# Designing a minibinder against ATP synthase subunit delta

The target is ATP synthase subunit delta from Bacteria candidate phyla.

Target sequence: MRAQEGTARRYAKALHSAAVEAGIGEAAGRELEALGQLLEANSEARAVLERPWIKPLERRAVAEDLAGRAGAGPLVRKFAGLLAERRRIDHLPAMVTAYRDLVDAELGRVRAQVRTSISLTDGEKSQLANRLQAAVGKQVILEETTDPHLLGGFVAQVGSLILDGSLDGQLARLRERLVRG

Starting binder: QSKIEKAKEYFKSLGLNAALKLLEDYDDDDEDDDELKDFLLMIFELGYDYLYGDDEDLEEAKDDMESFIQ

Co-folded model of the target and the binder:
């Protein structure tokens, strides 16, 4: 069992519960993500939080300050401090993802992973999002990634639903029909 | 009496309703005792801080909670 994924989900759920009661559920998610980005961009800040000789309360204070610099309010600042005190900051990227999923679920939306050979136009994105929304019955947010290994087109995935508009997929289907005769 | 049930009782006595609500949905299939304790302290502190702010009595309250749920 992957205890770290379960831990991240539990901690994200705890923050989300407190944030929703405070009326800042979506804002807290943006604040948590901003902190994650600050730490990813700032290896020296991460190193301070990971040093074994830094005392727990000192780690907490540093993390609260970093969260404040990322624009976090009191709740997310406190959460960051608690994570740092208990050496859980390395789980923050997973917590950001888990928190975002909770907010998306609450708002009736899902994210679609779209791999493309080249960026989609705004029109293509709208058409793809509409098709996916019709299929899943929820608002769809596209997360586009360029994949240099695609011959062309795109592959979109929401959960188990795959919409394969790639040249690679078309060639594979044609090859299968020729083999079957 | 499980630590989760003791924690619920303690949170209820303090009026930490958000923390209590979270524990009612807690999945206890993964019962590493150290992870459970860390999680309980975290949700206690979040709920306590929400109700009382950064209170100097927090460390005493954490020790009291840990003793109660042993």
């Amino acid at each position: 069992m992957r205890a770290q994924e379960g831990t991240a989900r539990r901690y994200a759920k705890a923050l989300h519960s407190a944030a929703v009661e405070a009326g800042i559920g979506e804002a807290a998610g943006r604040e948590l993500e901003a902190l994650g980005q600050l730490l990813e961009a700032n290896s020296e800040a991460r190193a301070v939080l990971e040093r074994p000789w830094i005392k727990p309360l000192e780690r907490r204070a540093v993390a609260e300050d970093l969260a404040g610099r990322a624009g976090a309010g009191p709740l997310v600042r406190k959460f960051a401090g608690l994570l740092a005190e208990r050496r859980r900051i390395d789980h923050l990227p997973a917590m950001v993802t888990a928190y975002r999923d909770l907010v998306d679920a609450e708002l009736g939306r899902v994210r679609a992973q779209v791999r493309t050979s080249i960026s989609l136009t705004d029109g293509e994105k709208s058409q793809l999002a509409n098709r996916l929304q019709a299929a899943v019955g929820k608002q769809v947010i596209l997360e586009e990634t360029t994949d240099p290994h695609l011959l062309g087109g795109f592959v979109a995935q929401v959960g188990s639903l795959i919409l394969d508009g790639s040249l690679d997929g078309q060639l594979a289907r044609l090859r299968e029909r020729l083999v079957r005769g | 009496q499980s630590k989760i049930e003791k924690a619920k009782e303690y949170f209820k006595s303090l009026g930490l309703n958000a923390a209590l609500k979270l524990l009612e949905d807690y999945d206890d299939d993964d019962e590493d005792d150290d992870e459970l304790k860390d999680f309980l302290l975290m949700i206690f502190e979040l709920g306590y801080d929400y109700l009382y702010g950064d209170d100097e009595d927090l460390e005493e309250a954490k020790d009291d909670m840990e003793s109660f749920i042993q």

All structures and binding effects described here, however plausible, are computed predictions and have not been measured.

## Helix 3 and the surface around target Tyr11

Binder Phe39 rests against target Arg10 and Tyr11, and binder Met42 against target Tyr11, Phe79 and Leu82. What's the verdict on F39W with M42F?

Very favourable: predicted binding improves greatly, and this design becomes the incumbent, the one to beat. Both positions keep their partners, while Trp39 adds target Ala14 and Phe42 adds target Leu83 and Arg86. The larger rings probably fill this mostly nonpolar surface better, though the trial cannot divide the credit.

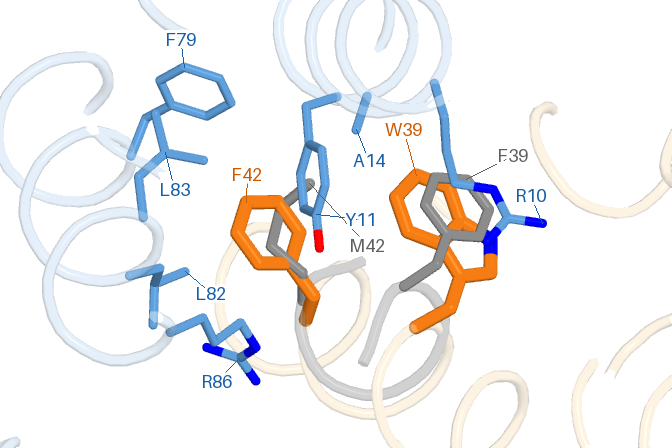
F39W and M42F, with old side chains in gray, new ones in orange, and target residues including Arg10, Tyr11 and Phe79 in blue. The close-ups each come from a single predicted structure, whose polar contacts are dashed; the description keeps to bonds found in a majority of the models.

Binder Phe42 lies among target Tyr11, Phe79, Leu82, Leu83 and Arg86, while binder Ile43 only grazes target Ala14. Imagine the incumbent with F42D and I43D. How would its affinity compare?

Predicted affinity is far lower. The variant cannot be placed reliably on the target, plausibly because burying carboxylates against nonpolar side chains is costly.

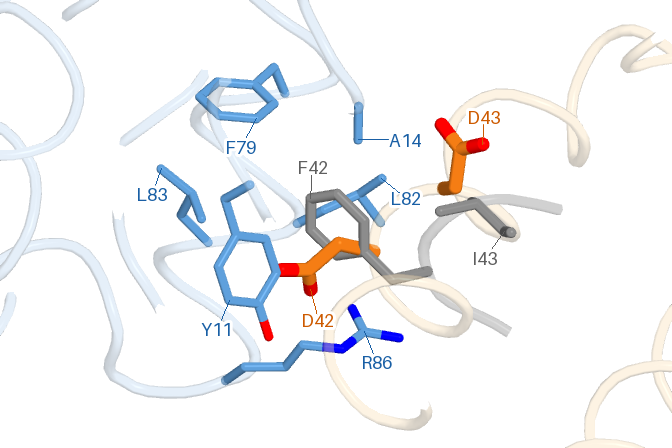
F42D and I43D laid onto the incumbent's pose, near target Tyr11, Ala14, Phe79 and Leu82.

Binder Trp39 touches target Arg10, Tyr11 and Ala14, whereas binder Asp25 has no lasting partner. How would you characterise the effect of D25E with W39Y?

Unfavourable: modelled binding suffers. Glu25 stays unengaged, and Tyr39 retains only Arg10. Binder Asp38 trades its packing against target Arg86 for a hydrogen bond to Tyr11, and binder Glu45 and Asp49 gain salt bridges to target Arg86 and Arg60, respectively. These polar gains apparently cannot replace the lost packing.

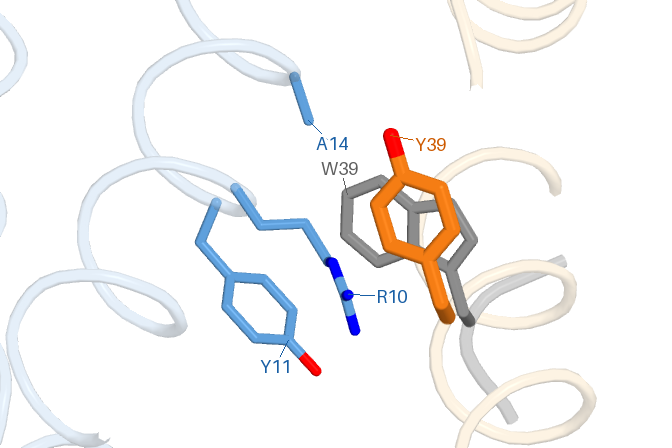
W39Y beside target Arg10, Tyr11 and Ala14.

Binder Asn17 brushes target Glu21, and binder Trp39 covers target Arg10, Tyr11 and Ala14. What's the verdict on N17W with W39E?

Very unfavourable, with much weaker predicted binding and no dependable bound arrangement. Glutamate might pair with Arg10, but it lacks the indole's broad nonpolar face. That loss, the new bulk at position 17, or both could be responsible.

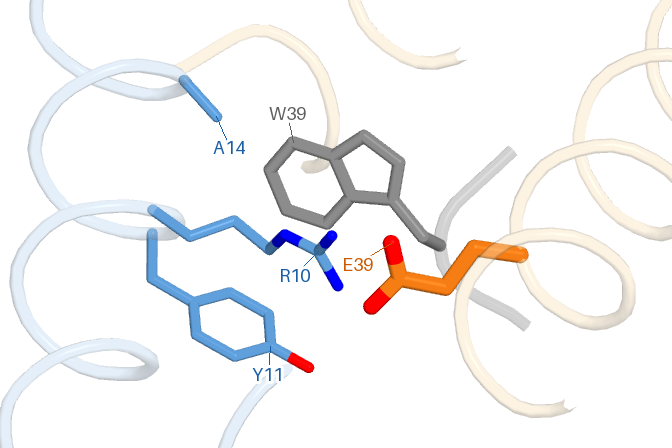
W39E laid onto the incumbent's pose, with target Arg10, Tyr11 and Ala14.

## Helix 2 near target Ser17 and Glu21

Binder Ala18 nestles against target Ser17, Ala18 and Glu21, with backbone hydrogen bonds to Ser17 and Glu21. If A18V is the only mutation, how does affinity compare with the incumbent's?

It is predicted to be lower. Valine keeps the same neighbours but loses the hydrogen bonds, and binder Leu22 parts from target Lys13. The extra bulk probably holds helix 2 away from the target.

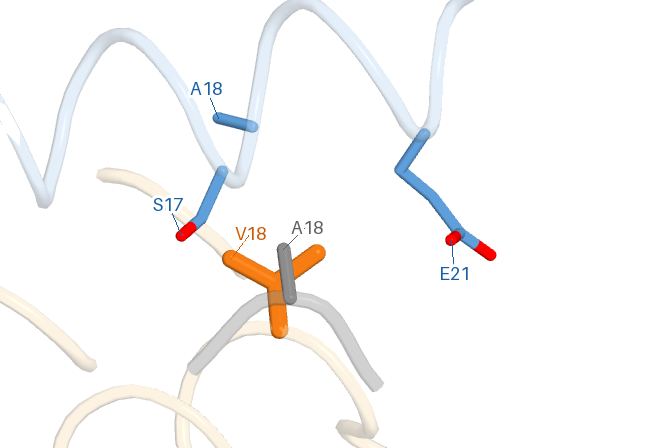
Binder mutation A18V against target Ser17, Ala18 and Glu21.

Binder Ala18 sits by target Ser17 and Glu21, and binder Phe42 in the patch around target Tyr11, Phe79 and Leu82. How would you describe the effect of A18S with F42W?

Strongly unfavourable: computed binding falls sharply, and no trustworthy complex emerges. Tryptophan may be too large for the patch, or serine too polar for its snug site, but the two effects cannot be separated here.

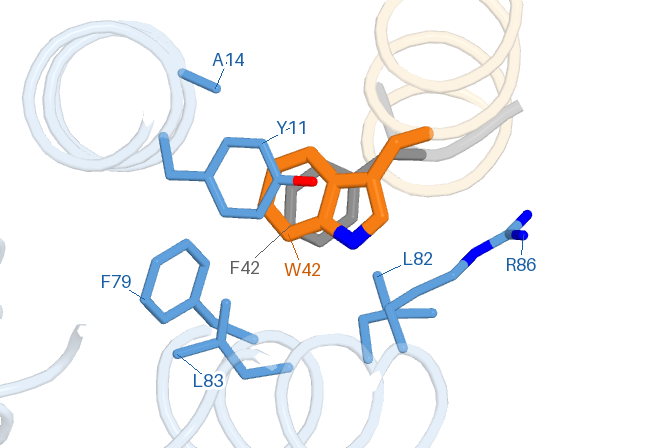
F42W among target Tyr11, Ala14, Phe79, Leu82, Leu83 and Arg86.

Binder Asn17 makes only glancing contact with target Glu21. What's the verdict on N17D alone?

Very unfavourable: binding is expected to be far weaker, and the binder's placement becomes uncertain. Aspartate is nearly the same shape as asparagine, so repulsion from Glu21 is a reasonable suspect. Even a marginal contact can be sensitive to charge.

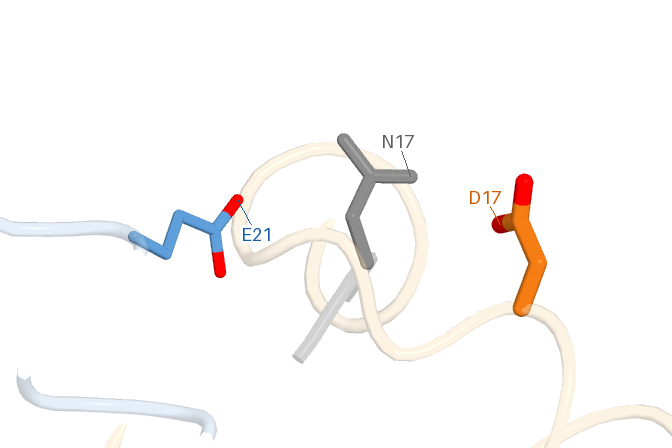
N17D laid onto the incumbent's pose, next to target Glu21.

## Helix 3 along target Leu75, Phe79 and Leu82

Binder Glu45 forms a salt bridge with target Arg60, touches Leu82 and lies near the like-charged Glu85. Binder Leu46 meets target Ala14, Leu75, Lys78, Phe79 and Leu82. How would a version carrying E45F and L46I compare in affinity?

It comes out far below the incumbent in predicted affinity, without a reliable binding position. Phenylalanine cannot make the salt bridge, and isoleucine branches closer to the backbone than leucine does. Either change might disrupt the fit.

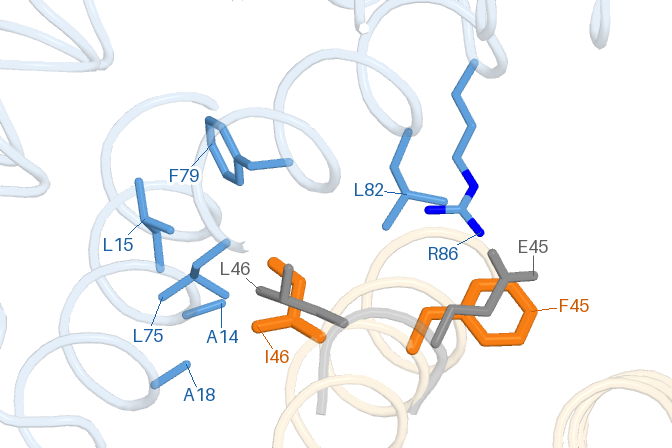
E45F and L46I with target residues including Ala14, Leu75, Phe79 and Leu82.

Binder Phe42 contacts target Tyr11, Phe79, Leu82, Leu83 and Arg86. How would you characterise F42M, which restores the starting residue while keeping binder Trp39?

Strongly unfavourable: predicted binding suffers badly, and the complex is no longer well defined. This trial isolates position 42 and shows that Trp39 cannot sustain the earlier gain without Phe42. A rigid phenyl ring probably fills this site better than a flexible methionine.

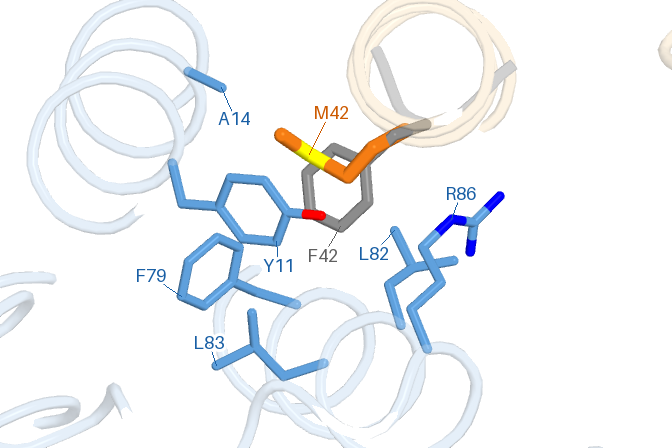
F42M facing target residues including Tyr11, Phe79, Leu82 and Leu83.

Binder Asp49 leans on target Lys78 and forms a salt bridge with it. What's the verdict on D49T?

Neutral. Predicted binding is about the same, so the incumbent stays. Threonine still touches Lys78, without the charge pairing. Elsewhere, target Glu21 gains a hydrogen bond from binder Asn17 and loses the one to binder Ala18, while binder Asp38 gains a backbone hydrogen bond with target Arg86. The salt bridge may be worth little, or these shifts may offset its loss.

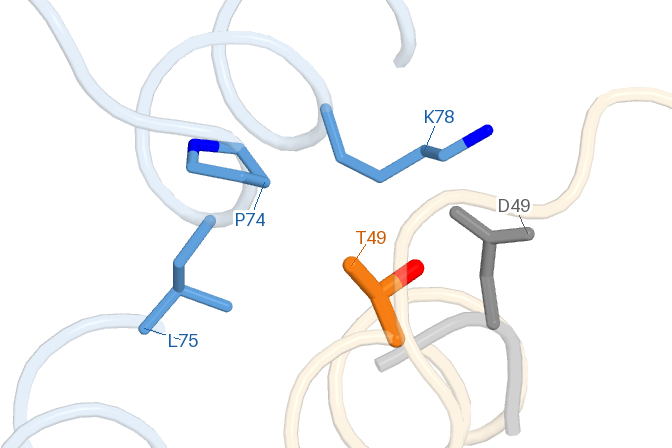
D49T near target Pro74, Leu75 and Lys78.

Binder Tyr50 touches target Ala22, while binder Asp29 sits in a loop with no consistent target contact. Imagine the incumbent with D29E and Y50Q. How would its affinity compare?

Predicted affinity is higher, and both mutations pass into the new incumbent. Glu29 finds no partner, but Gln50 reaches target Ala18 and Leu75 as well as Ala22. The slimmer side chain may settle more easily here, although a contribution from Glu29 cannot be excluded.

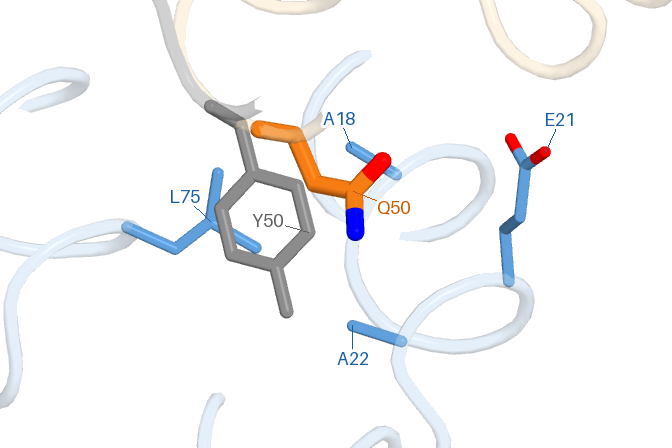
Y50Q beside target Ala18, Glu21, Ala22 and Leu75.

## The binder's contact helices and loops

In this incumbent, binder Ala18 touches target Ser17 and Ala18, with a backbone hydrogen bond to Ser17. Binder Glu31 forms a salt bridge with target Arg10. What is the effect of A18L with E31L?

Unfavourable: modelled binding weakens. The leucines touch the same target residues, but the hydrogen bond and salt bridge disappear. Binder Leu22 also loses target Lys13 and Ser17, and binder Leu46 loses target Leu75. The resemblance to A18V suggests crowding, though the missing charge may matter too.

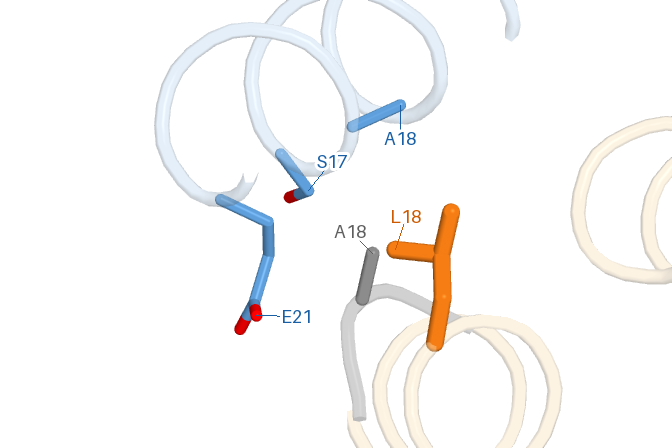
Binder mutation A18L against target Ser17, Ala18 and Glu21.

Binder Trp39 now lies against target Arg10 and Tyr11, and binder Gln50 against target Ala18, Ala22 and Leu75. What's the verdict on W39F with Q50Y?

Very unfavourable, with far weaker predicted binding. Phe39 keeps the same partners, Tyr50 loses target Ala18, and binder Glu45 comes near the like-charged target Glu85. These modest shifts do not fully explain so large a drop. The smaller ring at position 39 may bury less surface, but neither reversion is tested alone.

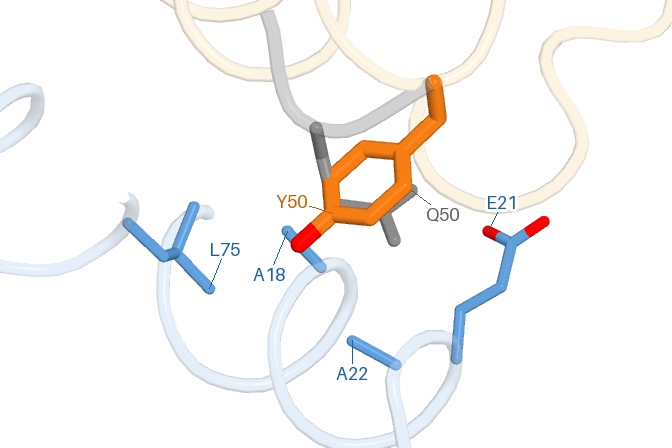
Q50Y beside target Ala18, Glu21, Ala22 and Leu75.

Binder Leu46 reaches target Ala14, Leu75, Phe79 and Leu82. Suppose a binder differs from the incumbent only by L46V. How would its affinity compare?

Computed affinity is far lower, and no convincing bound structure is found. Valine is shorter and less comfortable in a helix. The earlier variant containing Ile46 also fares badly, which suggests that this site needs leucine's shape as well as its hydrophobicity.

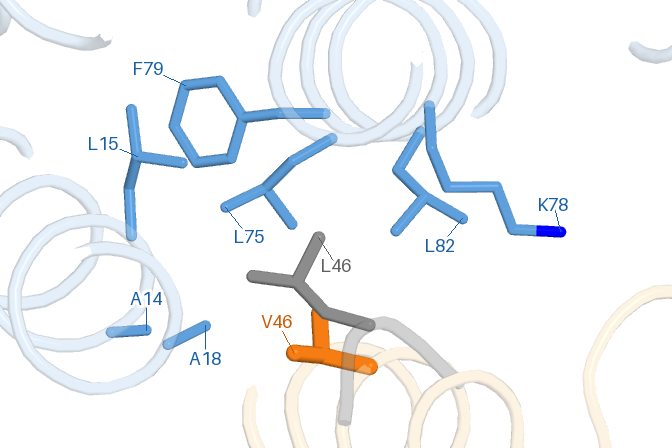
L46V among target residues including Ala14, Leu75, Phe79 and Leu82.

Binder Asp54 lies in a loop and has no persistent contact with the target. How would you characterise the effect of D54E?

Favourable: predicted binding improves, and this variant becomes the incumbent. Glu54 also lacks a steady partner. Elsewhere, binder Ala18 gains contact with target Glu21, while binder Gln50 loses target Ala22. The contacts offer no clear explanation for the gain.

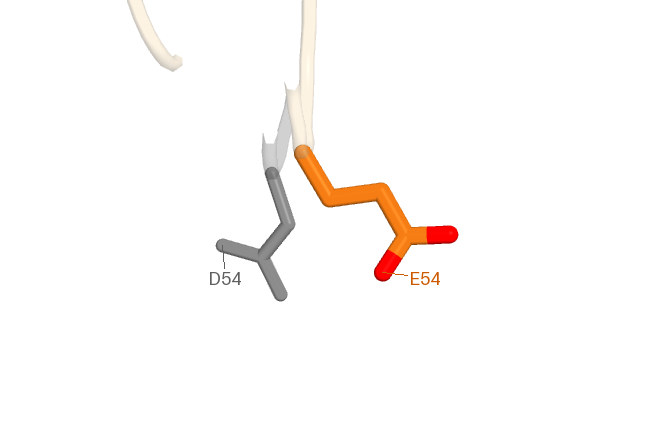
D54E in its binder loop, with no target residue close enough to draw.

Binder Ser2, near the start of the chain, has no regular partner on the target. What's the verdict on S2T?

Neutral. Expected binding is roughly unchanged, and the mutation is not kept. Thr2 is equally uninvolved, so its extra methyl group presumably has nothing on the target to act on.

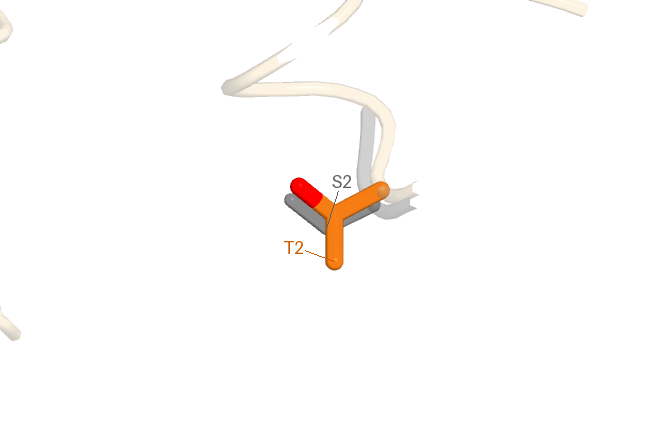
S2T on the binder, with no target residue near enough to show.

Binder Leu22, on helix 2, rests against target Lys13, Ala14 and Ser17. Picture the incumbent with only L22I changed. How would its affinity compare?

Predicted affinity is far lower. Ile22 loses Lys13, and binder Ala18 loses its backbone hydrogen bond to target Ser17, although binder Trp39 picks up target Ala14. Moving the branch toward the backbone probably disturbs how helix 2 sits.

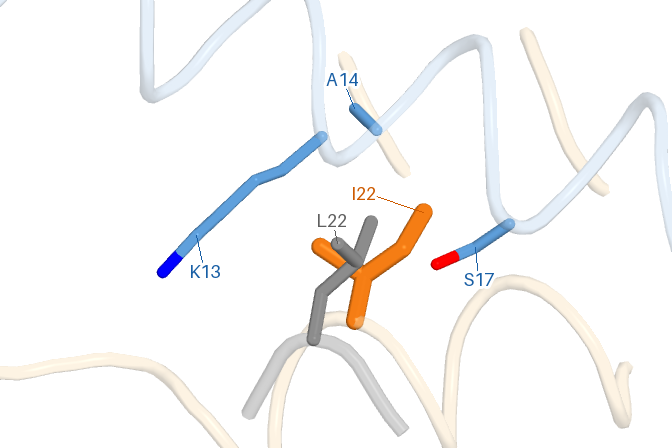
L22I against target Lys13, Ala14 and Ser17.

## The whole interface

The best design carries D29E, F39W, M42F, Y50Q and D54E. It is predicted to bind far better than the starting binder, and its interface is modelled with confidence.

Final binder: QSKIEKAKEYFKSLGLNAALKLLEDYDDEDEDDDELKDWLLFIFELGYDQLYGEDEDLEEAKDDMESFIQ

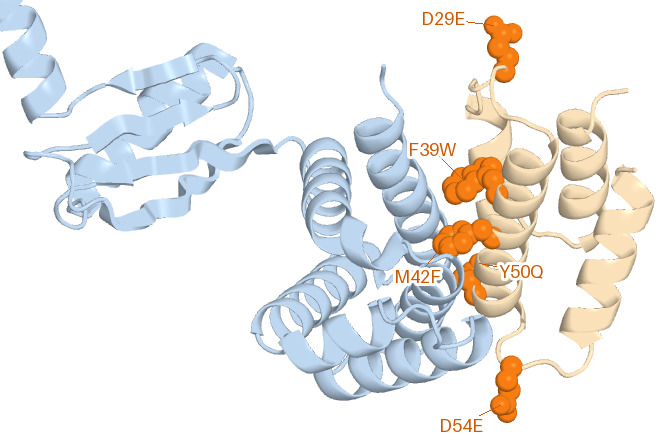
The final complex, with the target in pale blue, the binder in pale orange, and side chains that differ from the start as orange spheres.

The predictions favour a closely fitted hydrophobic core on binder helix 3: tryptophan at 39 against target Arg10 and Tyr11, phenylalanine at 42 among target Tyr11, Phe79, Leu82 and Leu83, and leucine at 46 reaching target Ala14, Leu75 and Phe79. On binder helix 2, they favour leucine at 22 and a small alanine at 18, which preserve the backbone hydrogen bond to target Ser17. Single mutations support all of these choices except Trp39, whose evidence comes from pairs.

Around that core, binder Lys21, Glu31, Asp38 and Glu45 form modelled salt bridges with target Glu21, Arg10, Arg86 and Arg60, respectively, though none is tested in isolation. The charge at binder position 49 appears dispensable. Binder Gln50 is favoured together with Glu29, and Glu54 helps for reasons that remain unclear.

On the binder, the predictions argue against acidic residues in the core or at position 17, extra bulk at 18, smaller rings at 39, methionine at 42, and side chains that branch next to the backbone at 22 or 46.